# Reshaping a nanobody against a TfoX C-terminal domain

The surface this nanobody covers is largely helical, with stretches of loop, and mixes charged side chains with hydrophobic ones. It belongs to a TfoX C-terminal domain-containing protein from Gammaproteobacteria. All structures and outcomes here come from computation, not from experiment.

Target sequence: MHPSQSELLQLKNLGLASVNILHSVGIRSRDDLHRVGPVEAFISIRSRGINASRVLLYALQGALLDVHWNDLDPDLKARLASEADRQLSASRAR

Starting nanobody: QVQLVESGGGLVQVGGSLRLSCVVSGSVPIINYIGWYRQAPGKRREMVADILGINSLNYAGSVKGRFTISRDNAKKTSYLQMNNVKPEDTGVYYCRLYYKGSYWGQGTQVTVSS

Backbone model:
């Protein structure tokens, strides 16, 4: 399936670029993203060498919650960022 | 509508164990984004443990190695296994779910007696 035909494009915060990236890590649907989770998806993307910022992390969460990424609960954003940093640091320790 | 109900709180002796449960009801297919917070008297509510996706389990430093968070998506239930409890673990424990917003339970009291 081409990224331009992806159901992911119907989700808030997601455009062609982010959908193409999500497909590259095996996430092709909202259910896939929900099952994997935004932090794990973000880490998979980063582990592939893609230089994704925290905006993508928040965009993934907002897509699942139908909330613009900039309007996410600040506590949730902080928890997401903290956990992403922890997982990235753990992978670098190897 | 989404509701969270905690249970399993109570009196536990120092060094003992207790398991808290949080049952999620309503239109929520799975609970991949759920956590436990606590509030001791005179203190701010603090994160104890949470799950931020399928394999992202996180703990406050004060409980690491003693508490274990888990979830059962079939039962839409999260558990907090509290082992080797200490007096500082006393407080009201709340579960929190992120799903199209943030939802909190009403809390369950845990009291650690010496």
């Amino acid at each position: 399936m081409h990224p331009s035909q992806s159901e992911l494009l119907q989700l808030k915060n997601l455009g062609l670029a982010s959908v193409n990236i999500l497909h590259s890590v095996g996430i092709r649907s909202r259910d896939d993203l929900h099952r994997v989770g935004p932090v794990e998806a973000f880490i998979s993307i980063r582990s592939r060498g893609i230089n994704a910022s925290r905006v993508l992390l928040y965009a993934l969460q907002g897509a699942l919650l139908d909330v613009h990424w900039n309007d996410l609960d600040p506590d949730l954003k902080a928890r997401l960022a903290s956990e992403a940093d922890r997982q990235l640091s753990a992978s670098r320790a190897r | 509508q989404v509701q969270l109900v905690e249970s399993g709180g109570g009196l536990v002796q120092v060094g003992g164990s207790l398991r808290l449960s949080c049952v999620v009801s309503g239109s929520v297919p799975i609970i991949n984004y759920i956590g436990w917070y606590r509030q001791a008297p005179g203190k701010r509510r603090e994160m104890v443990a949470d799950i931020l996706g399928i394999n992202s389990l996180n703990y406050a430093g004060s409980v690491k190695g003693r508490f274990t968070i888990s979830r059962d998506n079939a039962k839409k239930t999260s558990y907090l296994q509290m082992n080797n409890v200490k007096p500082e673990d006393t407080g009201v424990y709340y579960c929190r779910l992120y799903y199209k917003g943030s939802y909190w339970g009403q809390g369950t009291q845990v009291t650690v007696s010496s």

Numbering runs sequentially along each chain, without an antibody scheme. Every replacement is made in the nanobody and judged against the current lead, which at first is the starting sequence.

## 1. Position 52

Is arginine in place of Leu52 something I'd regret ordering?

Prediction: Probably; binding gets worse. In CDR2, Leu52 rests against the target's Arg79 and Leu80. The variant has no reliable pose, but a positive charge plausibly sits poorly beside Arg79.

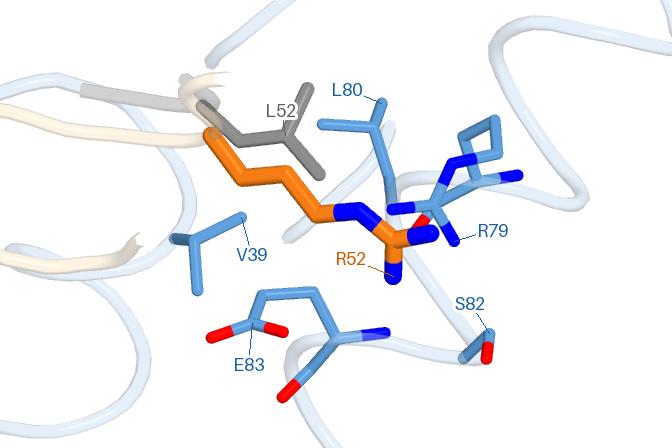
Arginine in place of Leu52 (old side chain gray, new orange), overlaid on the earlier pose near target Arg79 and Leu80 (blue). Each close-up shows one of several predicted models, with close polar atoms joined by dashes; only those that persist from model to model count as bonds in the text.

## 2. Positions 30 and 100

Would threonine in place of Ile30, with leucine in place of Lys100, compromise the hold on the target?

Prediction: Yes, it likely would. Ile30 in CDR1 lies against target His34, and Lys100 in CDR3 against target Leu65. The model cannot place this variant with confidence, and neither replacement can be singled out.

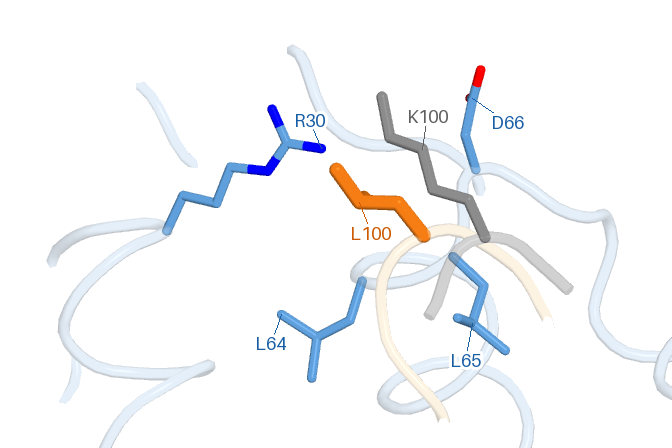
Leucine in place of Lys100, with target Leu64, Leu65 and Asp66.

## 3. Position 33

Does arginine in place of Tyr33 tend to improve or spoil binding?

Prediction: It tends to spoil it. This CDR1 ring lies against target Pro38 and Gln61. A flexible, charged chain may be a poor substitute, though the variant's pose is uncertain.

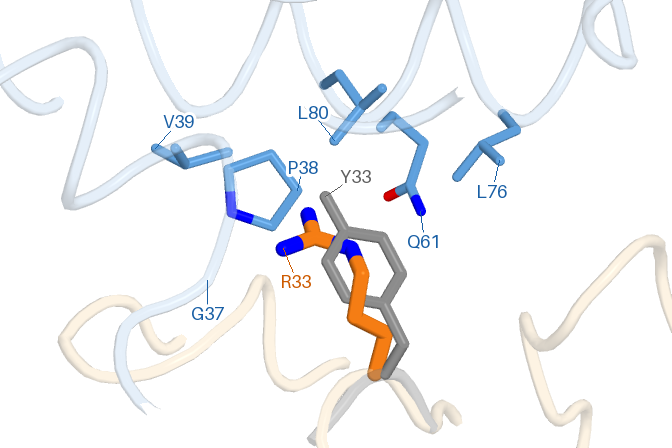
Arginine in place of Tyr33, overlaid on the earlier pose near target Pro38 and Gln61.

## 4. Position 58

What does tyrosine in place of Asn58 mean for binding?

Prediction: Essentially unaltered binding, so the current lead stays. Asn58 in CDR2 only grazes target Arg79 and Glu83, whereas tyrosine packs against both. The pose shifts, however, and the nanobody's Tyr33 trades target Pro38 and Gln61 for His34 and Leu65. Gains and losses may cancel.

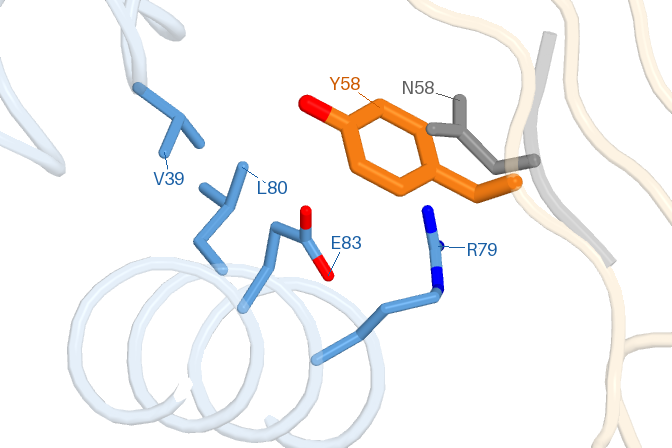
Tyrosine in place of Asn58 in the new pose, with target Arg79 and Glu83.

## 5. Positions 32 and 54

Does tyrosine in place of Asn32, with serine in place of Ile54, tighten or loosen the complex?

Prediction: It tightens the complex greatly, and this design becomes the current lead. Asn32 hydrogen-bonds to the backbone of target His34. Tyr32 also bonds to that residue, while spreading its ring over target His34, Leu64 and Leu65. Ser54 gives up isoleucine's contact with target Arg35, and the pose shifts. Covering the leucines is a plausible benefit, but the two replacements share the credit.

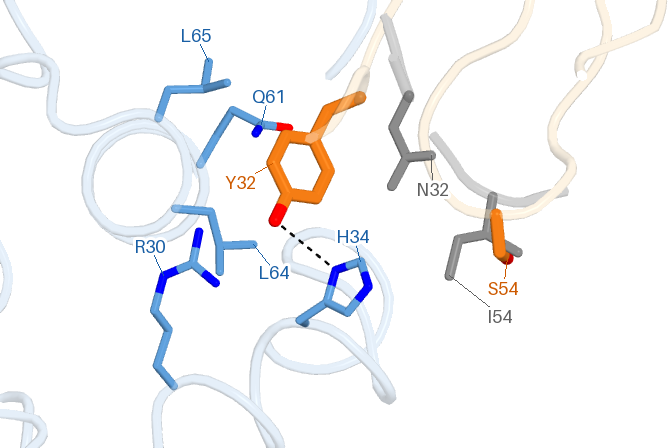
Tyrosine in place of Asn32 and serine in place of Ile54 in the new pose, with target His34, Leu64 and Leu65.

## 6. Positions 52 and 56

Is tyrosine in place of Leu52, with arginine in place of Ser56, an improvement over the current lead?

Prediction: No, it is a long step backward. Leu52 nestles against target Arg79, Leu80 and Glu83, while tyrosine makes only glancing contact. Arg56 gains a salt bridge to target Glu40 but loses serine's hydrogen bonds to Arg79 and Glu83. Both side chains may be too bulky.

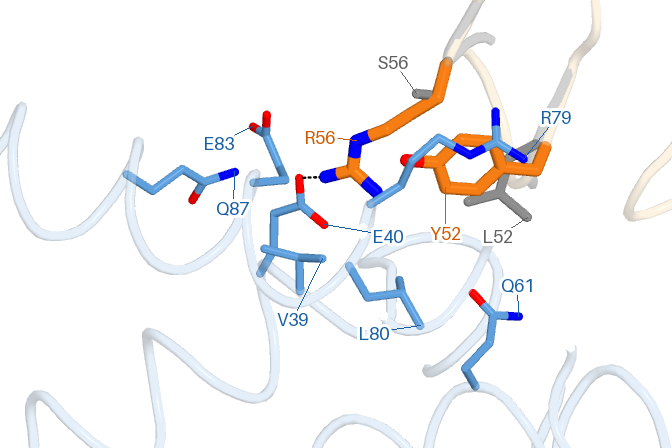
Tyrosine in place of Leu52 and arginine in place of Ser56 in the new pose, with target Glu40, Arg79, Leu80 and Glu83.

## 7. Position 30

Would I regret ordering aspartate in place of Ile30?

Prediction: Probably; binding gets much worse. Aspartate hardly reaches target His34, where isoleucine packs, and the nanobody's Tyr32 loses target Leu64 and Leu65. A charge here seems to unsettle CDR1's hydrophobic contacts.

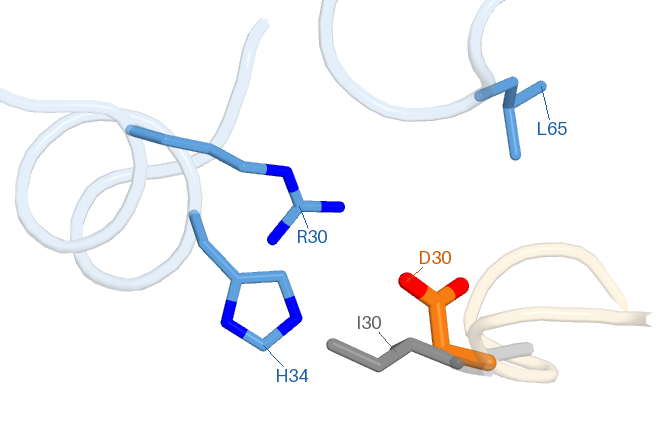
Aspartate in place of Ile30, with target Arg30, His34 and Leu65.

## 8. Position 33

Would arginine in place of Tyr33 compromise the current lead's hold?

Prediction: Yes, severely. Tyr33 now lies against target Arg79, so arginine could bring like charges together. No dependable pose emerges to check this, and the setback in design 3 suggests that losing the ring also matters.

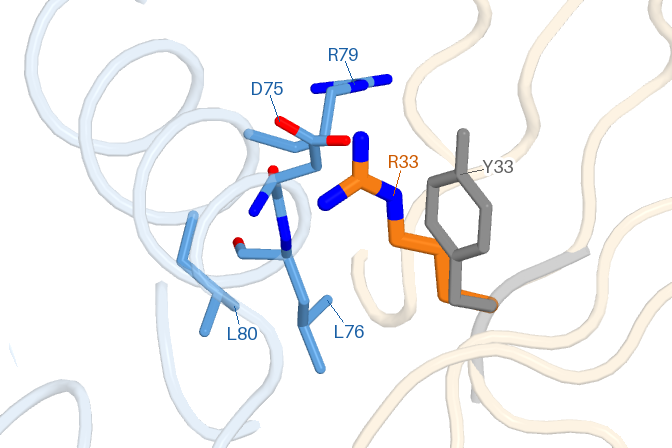
Arginine in place of Tyr33, overlaid on the earlier pose near target Leu76 and Arg79.

## 9. Positions 52 and 100

Does glutamate in place of Leu52, with methionine in place of Lys100, improve or spoil binding?

Prediction: It spoils it badly. Glutamate might seem a partner for target Arg79, but Leu52 also touches hydrophobic Leu80 and acidic Glu83. Lys100, for its part, rests on target Val67. With two replacements and an unresolved pose, the cause stays open.

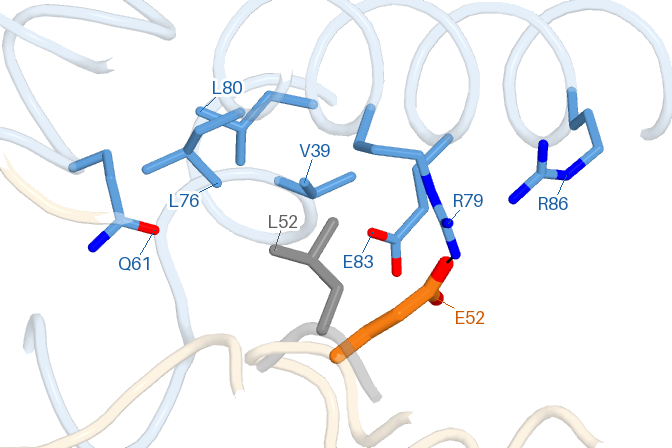
Glutamate in place of Leu52, with target Arg79, Leu80 and Glu83.

## 10. Position 99

What is the consequence of glycine in place of Tyr99?

Prediction: Enhanced binding, and the replacement is carried forward. Tyrosine's contact with target Leu65 goes, and this CDR3 position forms a backbone-to-backbone hydrogen bond with target Asp73. The pose shifts, bringing the nanobody's Pro29 and Ile30 onto Leu65. Removing the ring may let the loops settle differently.

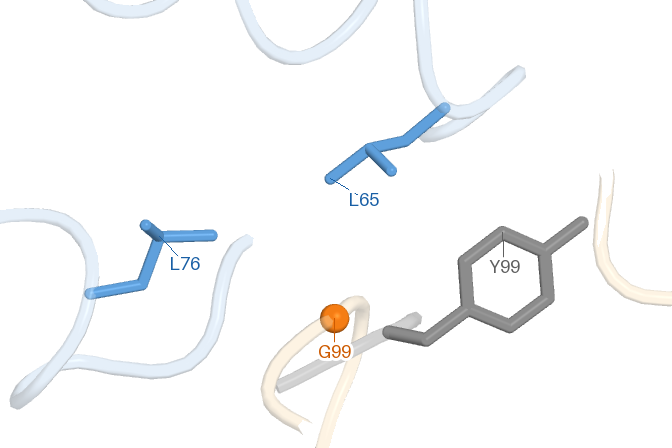
Glycine in place of Tyr99, with target Leu65 and Leu76.

## 11. Position 98

Does leucine in place of Tyr98 tighten or loosen the complex?

Prediction: It tightens it, giving a new current lead. Tyr98 leans on target Asp75, whereas leucine fits against Asp73, Asp75 and Leu76. CDR1 also regains contacts with target His34, while Pro29 and Ile30 of the nanobody leave Leu65. The branched side chain probably fits better, reaching hydrophobic Leu76.

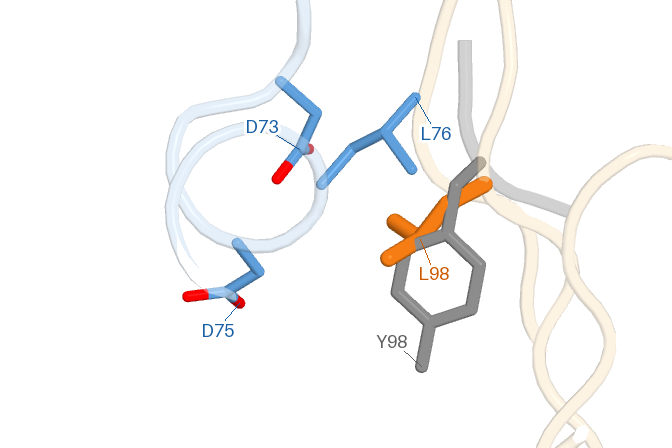
Leucine in place of Tyr98, with target Asp73, Asp75 and Leu76.

## 12. Position 32

Is isoleucine in place of Tyr32 an improvement?

Prediction: No, it is on par, and tyrosine stays. Isoleucine loses target His34 and Leu64, keeps Gln61 and Leu65, and adds Leu76. Hydrophobic coverage may matter more here than the hydrogen bond to His34.

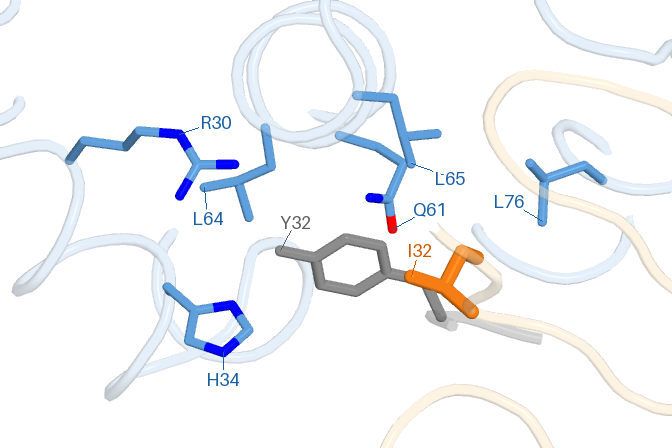
Isoleucine in place of Tyr32, with target His34, Gln61, Leu65 and Leu76.

## 13. Position 50

Is asparagine in place of Asp50 an order I'd regret?

Prediction: Probably; binding falls sharply. Asp50 in CDR2 forms a salt bridge with target Arg79, which the similarly sized but neutral asparagine merely brushes. The nanobody's Arg96 also ends up near Arg79, positive against positive. The negative charge appears to be what counts.

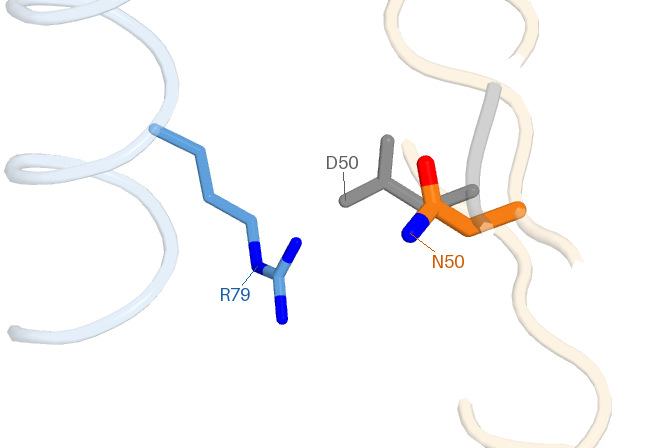
Asparagine in place of Asp50, with target Arg79.

## 14. Positions 98 and 102

Would valine in place of Leu98, with phenylalanine in place of Ser102, compromise the hold?

Prediction: Yes, considerably. Valine touches target Leu65 instead of Asp73, Asp75 and Leu76. Phe102 only skims the target loop around Asp73, much as serine does. Valine may be too short, though it is not tested alone.

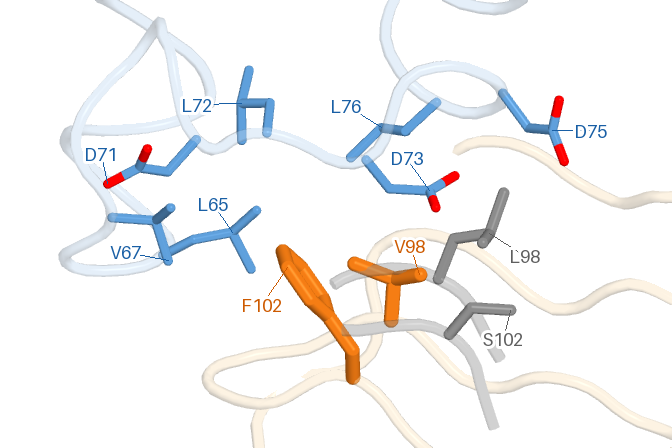
Valine in place of Leu98 and phenylalanine in place of Ser102, with target Leu65, Asp73, Asp75 and Leu76.

## 15. Positions 56 and 57

Does asparagine in place of Ser56, with threonine in place of Leu57, improve or spoil binding?

Prediction: It tends to improve it, and both pass into the current lead. Asn56 keeps serine's hydrogen bonds to target Arg79 and Glu83 and adds one to Glu40, which the nanobody's Ser54 now bonds to as well. Position 57 stays at the fringe of Arg79. The richer polar network is a plausible explanation, although neither replacement is isolated.

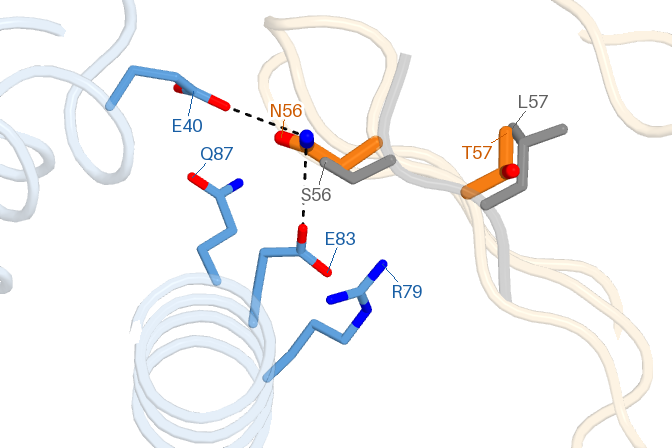
Asparagine in place of Ser56 and threonine in place of Leu57, with target Glu40, Arg79 and Glu83.

## 16. Positions 50 and 54

What follows from glycine in place of Asp50, with threonine in place of Ser54?

Prediction: Greatly reduced binding. The salt bridge to target Arg79 and the hydrogen bond from position 54 to target Glu40 both vanish, and the pose shifts. Design 13 suggests that losing the aspartate could be enough, leaving threonine's part unknown.

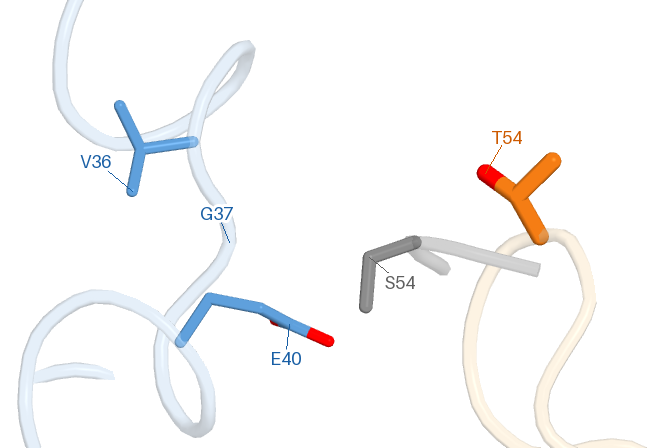
Threonine in place of Ser54, with target Val36, Gly37 and Glu40.

## 17. Position 102

Does leucine in place of Ser102 tighten or loosen the complex?

Prediction: Neither, so serine stays. Both side chains scarcely meet target Asp73. CDR3 loses its backbone bonds to that residue, perhaps offset by a new salt bridge from the nanobody's Lys100 to target Asp66.

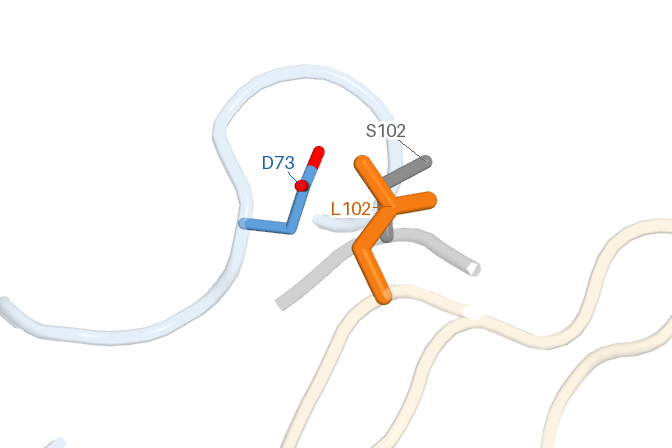
Leucine in place of Ser102, with target Asp73.

## 18. Positions 56 and 98

Is aspartate in place of Asn56, with glutamine in place of Leu98, an improvement?

Prediction: No, it is a major step backward. Asp56 gains a hydrogen bond to target Gln87 but loses those to Glu40 and Glu83, and sets its negative charge beside Glu83. Gln98 keeps target Asp73 and Leu76 but drops Asp75. Charge repulsion and poorer packing could both contribute.

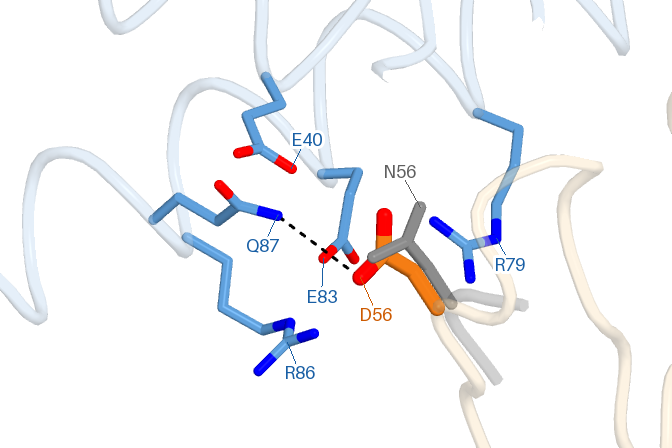
Aspartate in place of Asn56, with target Glu40, Glu83 and Gln87.

## 19. Positions 99 and 100

Would I regret ordering tyrosine in place of Gly99, with tryptophan in place of Lys100?

Prediction: Probably; binding gets worse. Tyr99 returns to target Leu65 and retains the backbone bond to Asp73, so that bond does not require glycine. Trp100 keeps lysine's contact with target Val67 but loses its backbone bond to Asp73. The contacts explain little, though the result agrees with design 10 in favoring glycine.

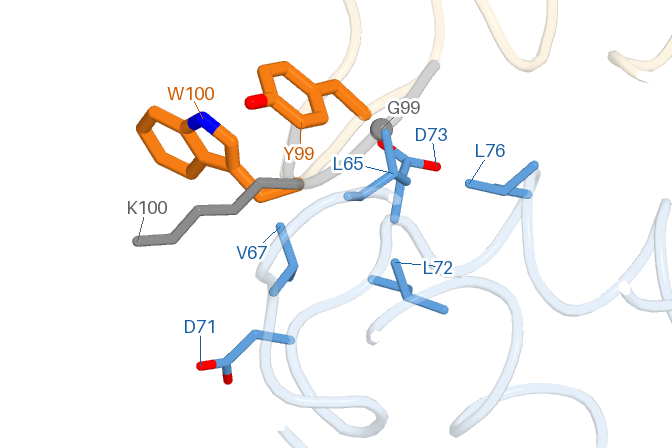
Tyrosine in place of Gly99 and tryptophan in place of Lys100, with target Leu65, Val67 and Asp73.

## The resulting nanobody

Design 15 is the best overall, with a confidently modelled interface and predicted binding far better than the start. It carries the replacements Tyr32, Ser54, Asn56, Thr57, Leu98 and Gly99.

Final sequence: QVQLVESGGGLVQVGGSLRLSCVVSGSVPIIYYIGWYRQAPGKRREMVADILGSNNTNYAGSVKGRFTISRDNAKKTSYLQMNNVKPEDTGVYYCRLLGKGSYWGQGTQVTVSS

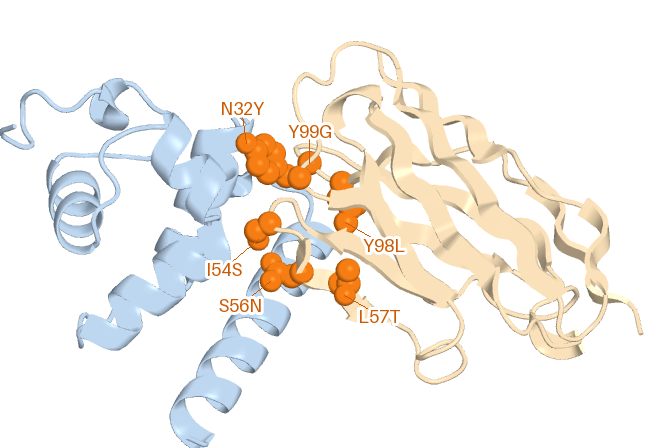
The whole final complex, with the target pale blue, the nanobody pale orange and side chains that differ from the start as orange spheres.

## What this target wants from a binder

The predictions favor building around target Arg79, with the nanobody's Asp50 supplying a negative charge and its Tyr33 and Leu52 packing alongside. Next to these, small neutral polar residues, Ser54 and Asn56, suit the target's acidic Glu40 and Glu83.

In CDR1, they favor a hydrophobic side chain at position 32, tyrosine or isoleucine, over target Gln61 and Leu65, with Ile30 retained. In CDR3, they favor Leu98 against target Asp73, Asp75 and Leu76, followed by glycine at 99. The nanobody's Arg96 pairs with Asp75, and its Lys100 rests on target Val67.

The predictions argue against removing the charge at nanobody position 50, or introducing arginine at 33 or 52 or aspartate at 30. Aspartate or arginine at 56 and valine or glutamine at 98 also look unfavorable, though they are tested only in pairs. Extra bulk at the peripheral positions 58 and 102 brings no predicted gain.